Biochemist: The target is the phosphocarrier protein HPr: MITEHIKVKNEEGLHARPASKFVKKANSYRSNIEIIFKDLRADGKSIMGVMSLGIRRGDKITLKIDGPDEEKARQELIDFFQAGLVKS

The starting nanobody, numbered sequentially along its chain, is: EVQLVESGGGVVQPGGSLRLSCAASGSNSGFYFAYWYRQAAGIERELIATILDNGIIGYVDSVKGRFTISRDNSENTMYLQMNSLRAEDTGLYYCAAVLGDSDDGPFYWGQGTLVTVSS

Backbone model:
Amino acid sequence: MITEHIKVKNEEGLHARPASKFVKKANSYRSNIEIIFKDLRADGKSIMGVMSLGIRRGDKITLKIDGPDEEKARQELIDFFQAGLVKS
Amino acid sequence: EVQLVESGGGVVQPGGSLRLSCAASGSNSGFYFAYWYRQAAGIERELIATILDNGIIGYVDSVKGRFTISRDNSENTMYLQMNSLRAEDTGLYYCAAVLGDSDDGPFYWGQGTLVTVSS
């Protein structure tokens, strides 16, 4: 299991397009992915779950990644959040 | 000029059905990510349904089992089939989309179509 703490840098947070991109990427891994924001938890593979968190630019989230491809998932999901400021 | 144009709204009794359409005018590109939002009076616009390029579909719990999102990229149109309508479904319904064949294409909003559910 991997735990990552991320500050969301992209302008739109995890709304419509960024959430859709995230969920597509999360569904490509065998690992389980959980997003934790404040006291809310969502399945990172669920588009409605992710969007319901209401995550905005500047919010701090926790990713929990657990599975056979967890290291690949960790790296690519970190890269996703680092690239988000350029793509809206 | 590319536009999303909603149609199919109207007045219907509780328990009735409506089918909303969202046509991508001025584009030969299909729907990559597609979304339906609704806005009731005095409430913020809320996402109610979505369909992604790879077939992932999501619904908010209040419409799950009653509403169906679909798309037909050969017609450049997406749809929202609304069954078992309730008074709380009354509102302005907007489509939104990323058009094209990648996730970094332009993002568009429609103008909205009004749905009124009343006795």

Structural biologist: Every structure and effect discussed here is computed, not measured.

Biochemist: The binder's Y35 rests on target A16 and hydrogen-bonds to its backbone and to S20. Does Y35→T reduce predicted binding?

Structural biologist: Yes, sharply, and no reliable pose emerges. Threonine is probably too short to reach those partners.

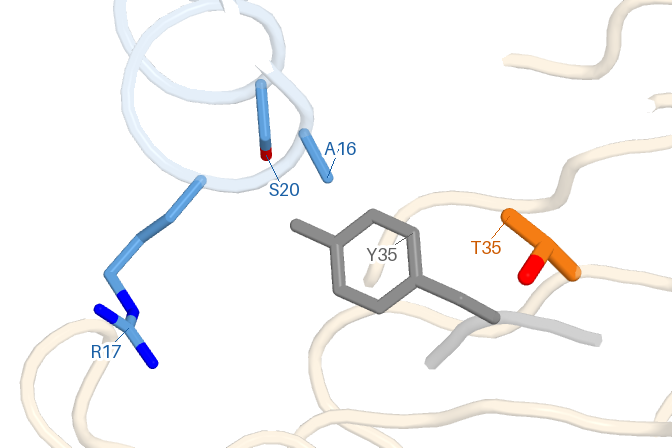
Y35→T near target A16, R17 and S20, with the old side chain gray, the new orange and target residues blue. Only one of the repeated predictions is pictured each time, with dashes for its possible hydrogen bonds; some don't hold up in repeat predictions, and the text doesn't count them.

Biochemist: Next come F33→W, S102→D and D103→E. F33 touches target R17, S20, K21 and K24, D103 salt-bridges K21, and S102 has no lasting partner. Would these mutations hurt the modelled grip?

Structural biologist: Yes, they would weaken it. W33 loses K24, and E103 gains a backbone hydrogen bond to R17 but loses the salt bridge. Either loss could matter.

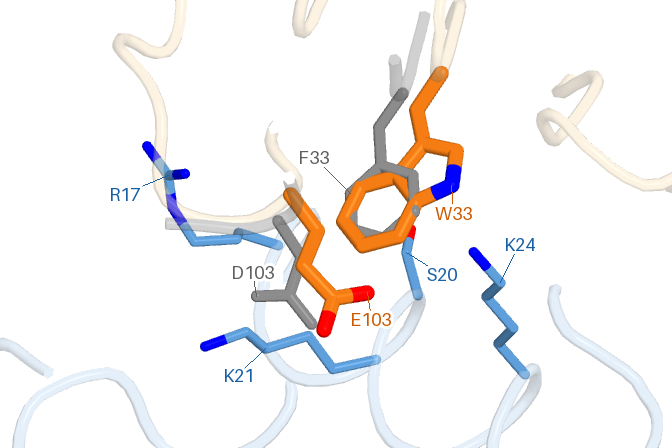
F33→W and D103→E beside target R17, S20, K21 and K24.

Biochemist: Now F33→W joins I57→R and F107→E. I57 grazes target I47, while F107 lies against A16 and R17. Is predicted binding weaker or stronger?

Structural biologist: Far weaker, with no dependable pose. Disturbing two aromatic contacts may be responsible, but no mutation is isolated.

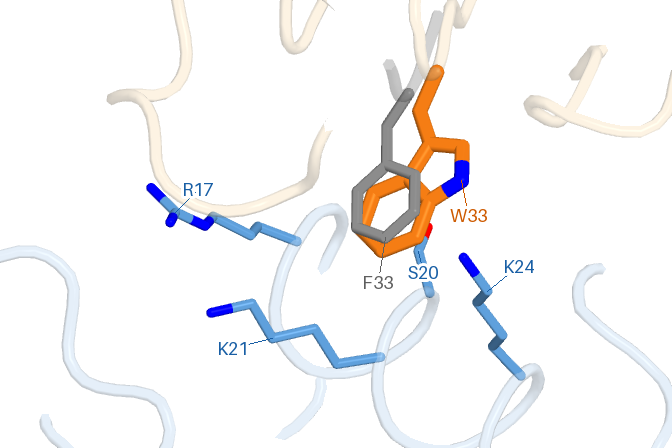
F33→W with target R17, S20, K21 and K24.

Biochemist: The binder's I56 touches target N27, G58 skims I47 and M48, and Y59 brushes M48. Does combining I56→Q, G58→Y and Y59→L reduce predicted binding?

Structural biologist: No, it increases it, and this becomes the parent for subsequent trials. Q56 hydrogen-bonds to the target backbone at K45 and I47, Y58 covers I47, M48 and M51, and L59 has no steady contact. The new bonds and hydrophobic packing plausibly outweigh losses elsewhere, including binder Y35's bond to A16.

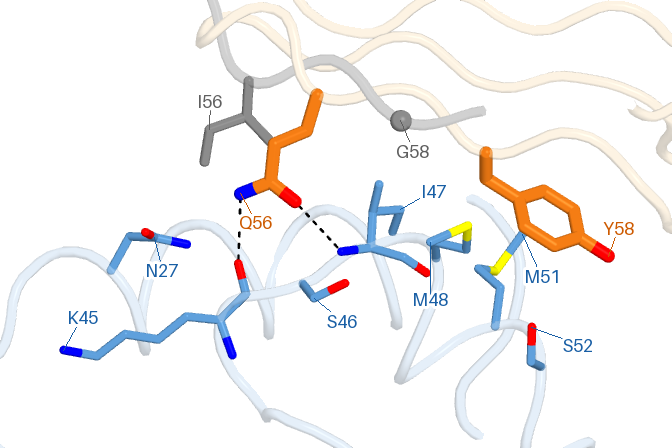
I56→Q and G58→Y near target N27, K45, I47, M48 and M51.

Biochemist: In the binder's CDR3, V98 leans on target R17. Would V98→D hurt the modelled grip?

Structural biologist: No, it would improve it, so D98 joins the parent. It salt-bridges R17, suggesting that this basic patch welcomes a polar partner.

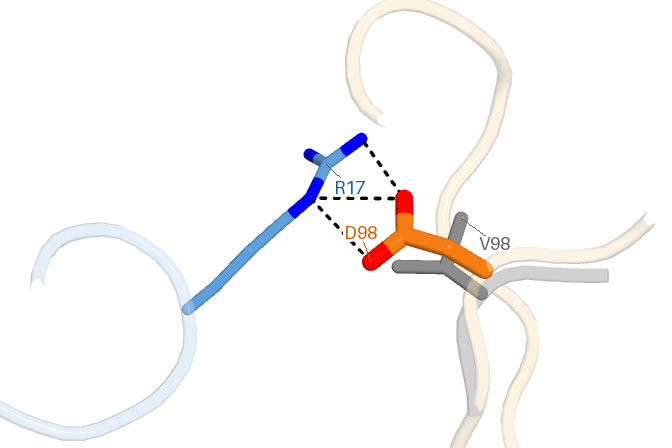
V98→D beside target R17.

Biochemist: The binder's D104 salt-bridges target K21. Does D104→W weaken or strengthen predicted binding?

Structural biologist: Neither, so the parent stays. W104 only grazes target R17, so that bridge appears dispensable.

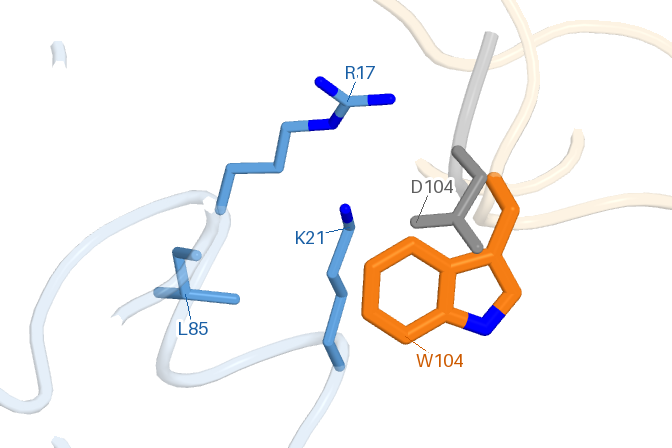
D104→W with target R17, K21 and L85.

Biochemist: Does Y58→G, removing the ring over target I47, M48 and M51, reduce predicted binding?

Structural biologist: Yes. Glycine hardly reaches them, and new contacts from binder T50 and L59 do not compensate. This supports a contribution from the ring itself to the earlier gain.

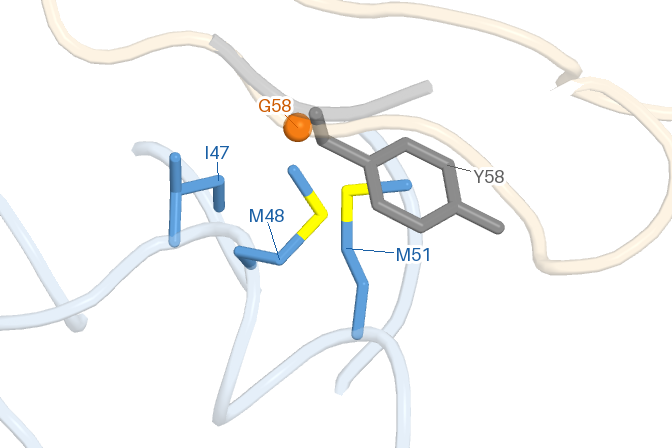
Y58→G facing target I47, M48 and M51.

Biochemist: The binder's F33 now contacts target S20, K21 and K24, while P106 brushes R17 and F107 rests on it. Would F33→L, P106→L and F107→W hurt the modelled grip?

Structural biologist: Yes, severely, leaving no trustworthy pose. Altered aromatic packing or a reshaped CDR3 could be the cause.

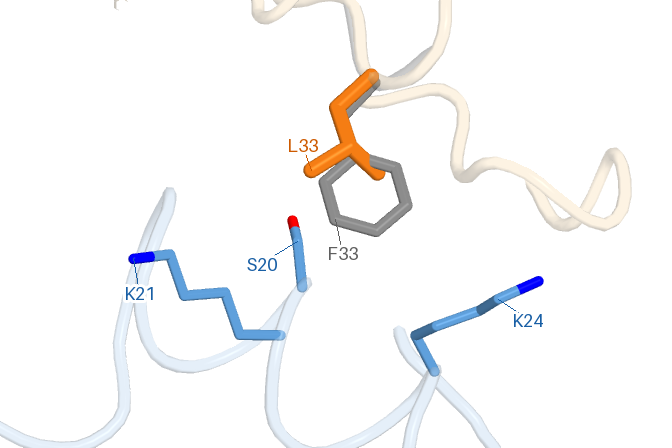
F33→L overlaid on the parent's pose, near target S20, K21 and K24.

Biochemist: Take Y35→R, L52→R and I57→L. Y35 meets target A16, R17 and S20, L52 contacts S20, V23 and I47, and I57 skims I47 and M48. Is predicted binding weaker or stronger?

Structural biologist: Much weaker, and the binder cannot be placed confidently. Two arginines probably fit poorly against a surface that is partly hydrophobic and already positive.

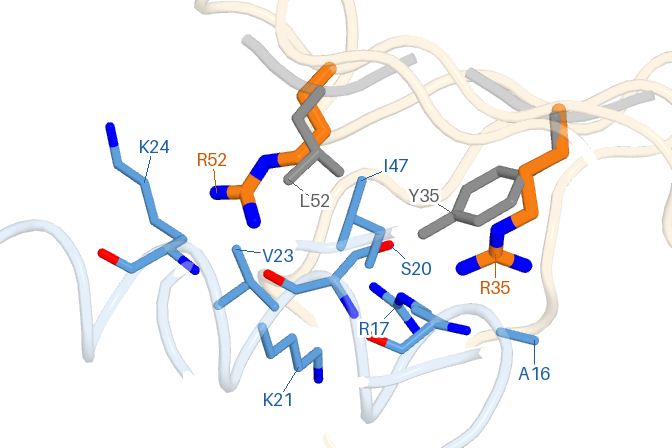
Y35→R and L52→R overlaid on the parent's pose, near target A16, R17, S20, V23 and I47.

Biochemist: Does F107→R alone, replacing the ring against target R17, reduce predicted binding?

Structural biologist: Yes. R107 still touches R17, but the like charges presumably repel. Binder Y35 also loses its hydrogen bond to S20.

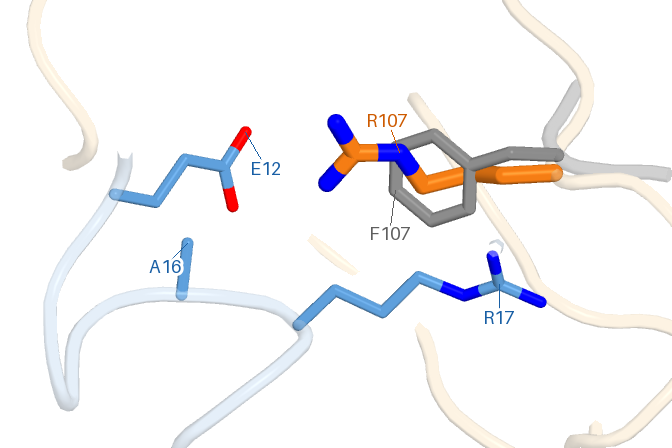
F107→R with target E12, A16 and R17.

Biochemist: Consider F33→Y, N54→Q and D104→E. F33 spans target S20, K21 and K24, N54 grazes N27, and D104 pairs with K21. Would the modelled grip suffer?

Structural biologist: Yes, greatly. Y33 keeps only S20, neither Q54 nor E104 holds a contact, and neighboring CDR2 contacts disappear. Since D104's bridge seems dispensable, suspicion leans toward position 33, without proof.

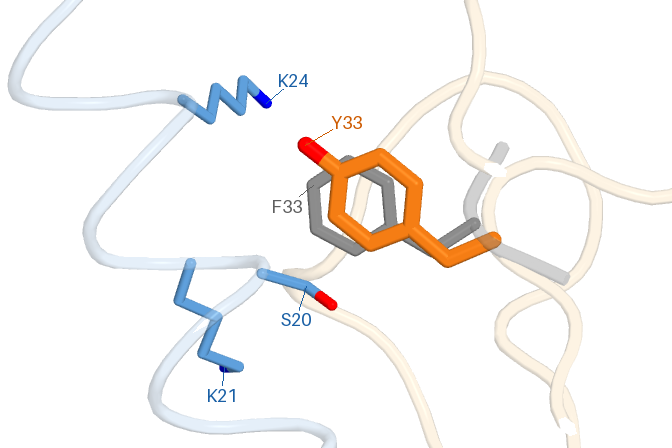
F33→Y beside target S20, K21 and K24.

Biochemist: D98→I replaces the aspartate paired with target R17. Does that weaken or strengthen predicted binding?

Structural biologist: It weakens it greatly. I98 touches R17 without a salt bridge, the pose shifts, and binder F33 loses K24. A purely hydrophobic side chain seems poorly suited here.

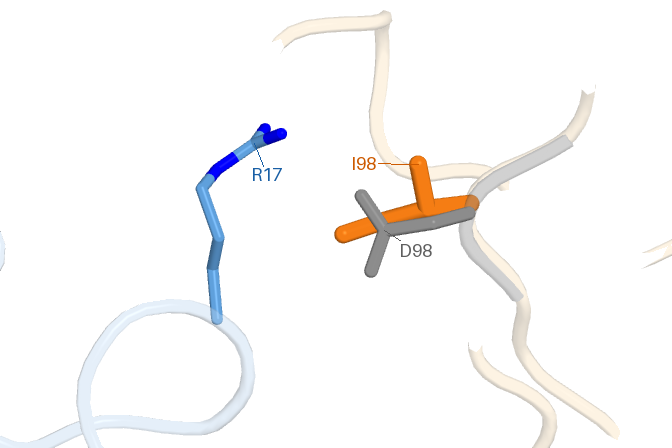
D98→I near target R17, with the parent overlaid on the new pose.

Biochemist: Next are F33→W, D98→V and D103→E. F33 lies on target S20, K21 and K24, D98 pairs with R17, and D103's backbone hydrogen-bonds to R17 and K21. Does predicted binding fall?

Structural biologist: Yes. W33 keeps those partners, but V98 cannot salt-bridge and E103 loses K21. Valine's earlier showing makes position 98 a likely contributor.

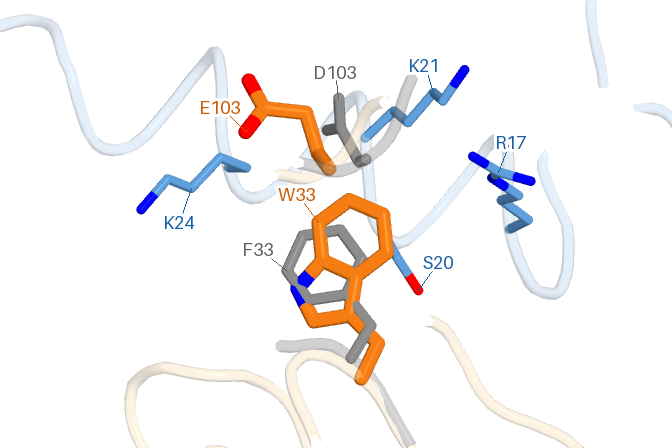
F33→W and D103→E among target R17, S20, K21 and K24.

Biochemist: The binder's Q56 bonds to the target backbone at K45 and I47, D103 engages R17 and K21, and F107 contacts R17. Would Q56→I, D103→E and F107→E hurt the modelled grip?

Structural biologist: Yes, badly, with no reliable pose. Isoleucine cannot make glutamine's side-chain hydrogen bonds, and glutamate lacks the ring, so both may contribute.

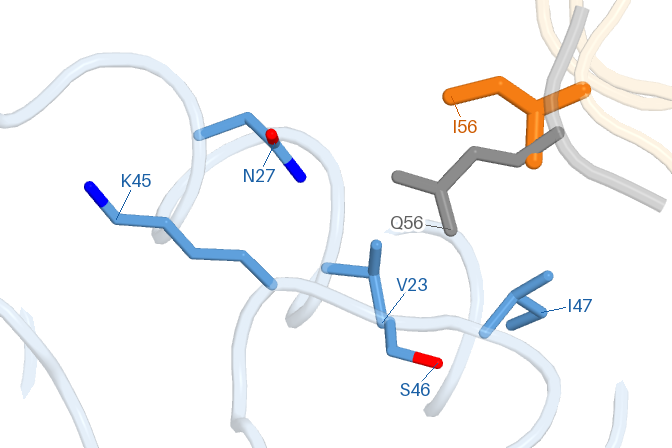
Q56→I overlaid on the parent's pose, near target N27, K45 and I47.

Biochemist: Does D98→Y, again replacing the salt bridge to target R17, weaken or strengthen predicted binding?

Structural biologist: Neither, and the parent keeps aspartate. Y98 lies against R17 and K21 and hydrogen-bonds to the lysine, which apparently compensates for the lost charge.

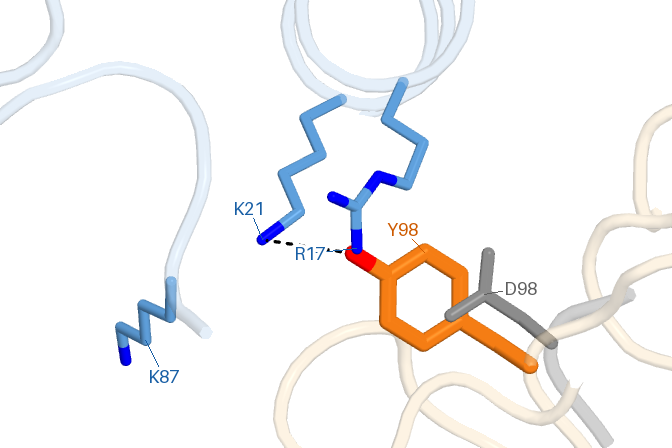
D98→Y with target R17, K21 and K87.

Biochemist: The binder's D103 touches target K21 and bonds through its backbone to R17 and K21. Does D103→E alone reduce predicted binding?

Structural biologist: No, it holds, and the parent stays. All those contacts persist, suggesting that the earlier combinations containing E103 suffer mainly from their other mutations.

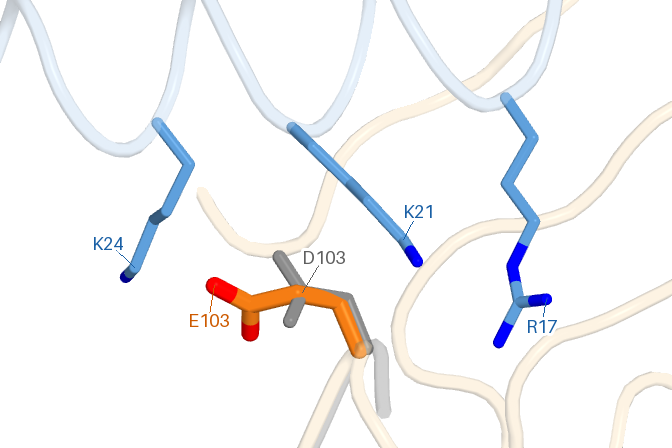
D103→E near target R17, K21 and K24.

Biochemist: Now take Y32→N, L52→I and D103→P. Y32 brushes target K24, L52 contacts S20, V23 and I47, and D103 makes those backbone bonds. Would the modelled grip suffer?

Structural biologist: No, it should hold steady, leaving the parent unchanged. N32 and I52 keep the same partners, while P103 retains only the bond to K21. Isoleucine seems an adequate hydrophobic substitute.

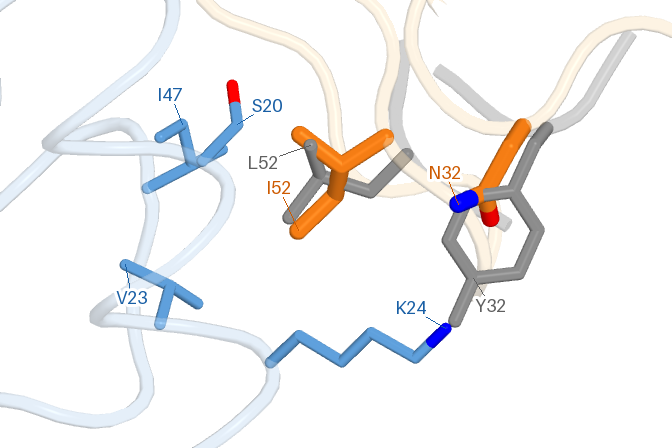
L52→I and Y32→N beside target S20, V23, K24 and I47.

Biochemist: D103→N removes a charge beside target R17 and K21. Is predicted binding weaker or stronger?

Structural biologist: Essentially unchanged, so the parent stands. N103 preserves both backbone bonds, so the main chain probably matters more here than the charge.

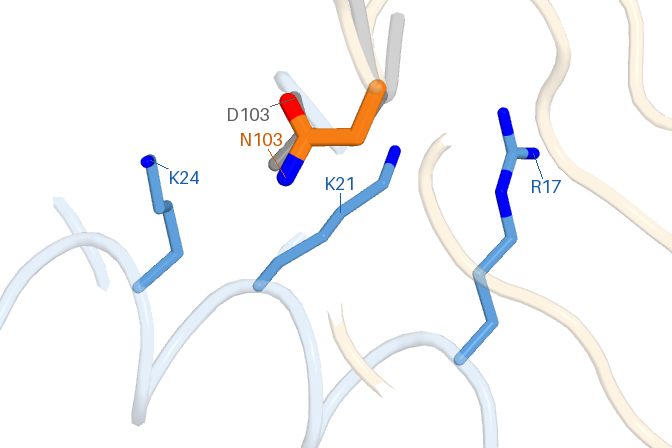
D103→N with target R17, K21 and K24.

Biochemist: The binder's Y35 rests on target A16 and R17 and hydrogen-bonds to S20. Does Y35→D reduce predicted binding?

Structural biologist: Yes, sharply. D35 scarcely reaches S20, and binder F33 and D53 lose their packing against K24. As with threonine, a short side chain apparently cannot replace the ring and its hydroxyl.

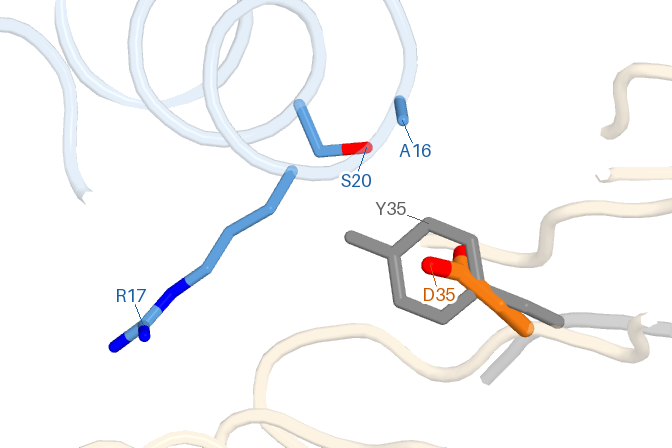
Y35→D near target A16, R17 and S20.

Biochemist: Which design is best overall?

Structural biologist: The one carrying I56→Q, G58→Y, Y59→L and V98→D. Its interface is confidently modelled, and it is predicted to bind far better than the start: EVQLVESGGGVVQPGGSLRLSCAASGSNSGFYFAYWYRQAAGIERELIATILDNGQIYLVDSVKGRFTISRDNSENTMYLQMNSLRAEDTGLYYCAADLGDSDDGPFYWGQGTLVTVSS

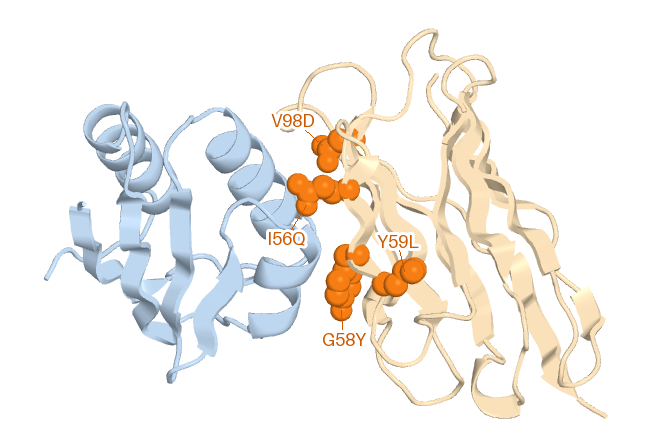
The final complex, with the target pale blue, the binder pale orange and side chains that differ from the start as orange spheres.

Biochemist: What does this target want from a binder?

Structural biologist: The predictions favor covering its hydrophobic patch and giving its basic helix polar partners. On the binder, that means tyrosine at 58 over target I47, M48 and M51, leucine or isoleucine at 52, and probably glutamine at 56 to reach the target backbone. Position 98 does best with aspartate or tyrosine, which can bond to target R17 or K21.

They also favor keeping binder Y35 against target A16 and S20, F107 against R17, and probably F33, although it is never changed alone. Positions 103 and 104 are more forgiving. Avoid short side chains at 35, glycine at 58, purely hydrophobic residues at 98 and charge at 107, where the clearest evidence is against arginine.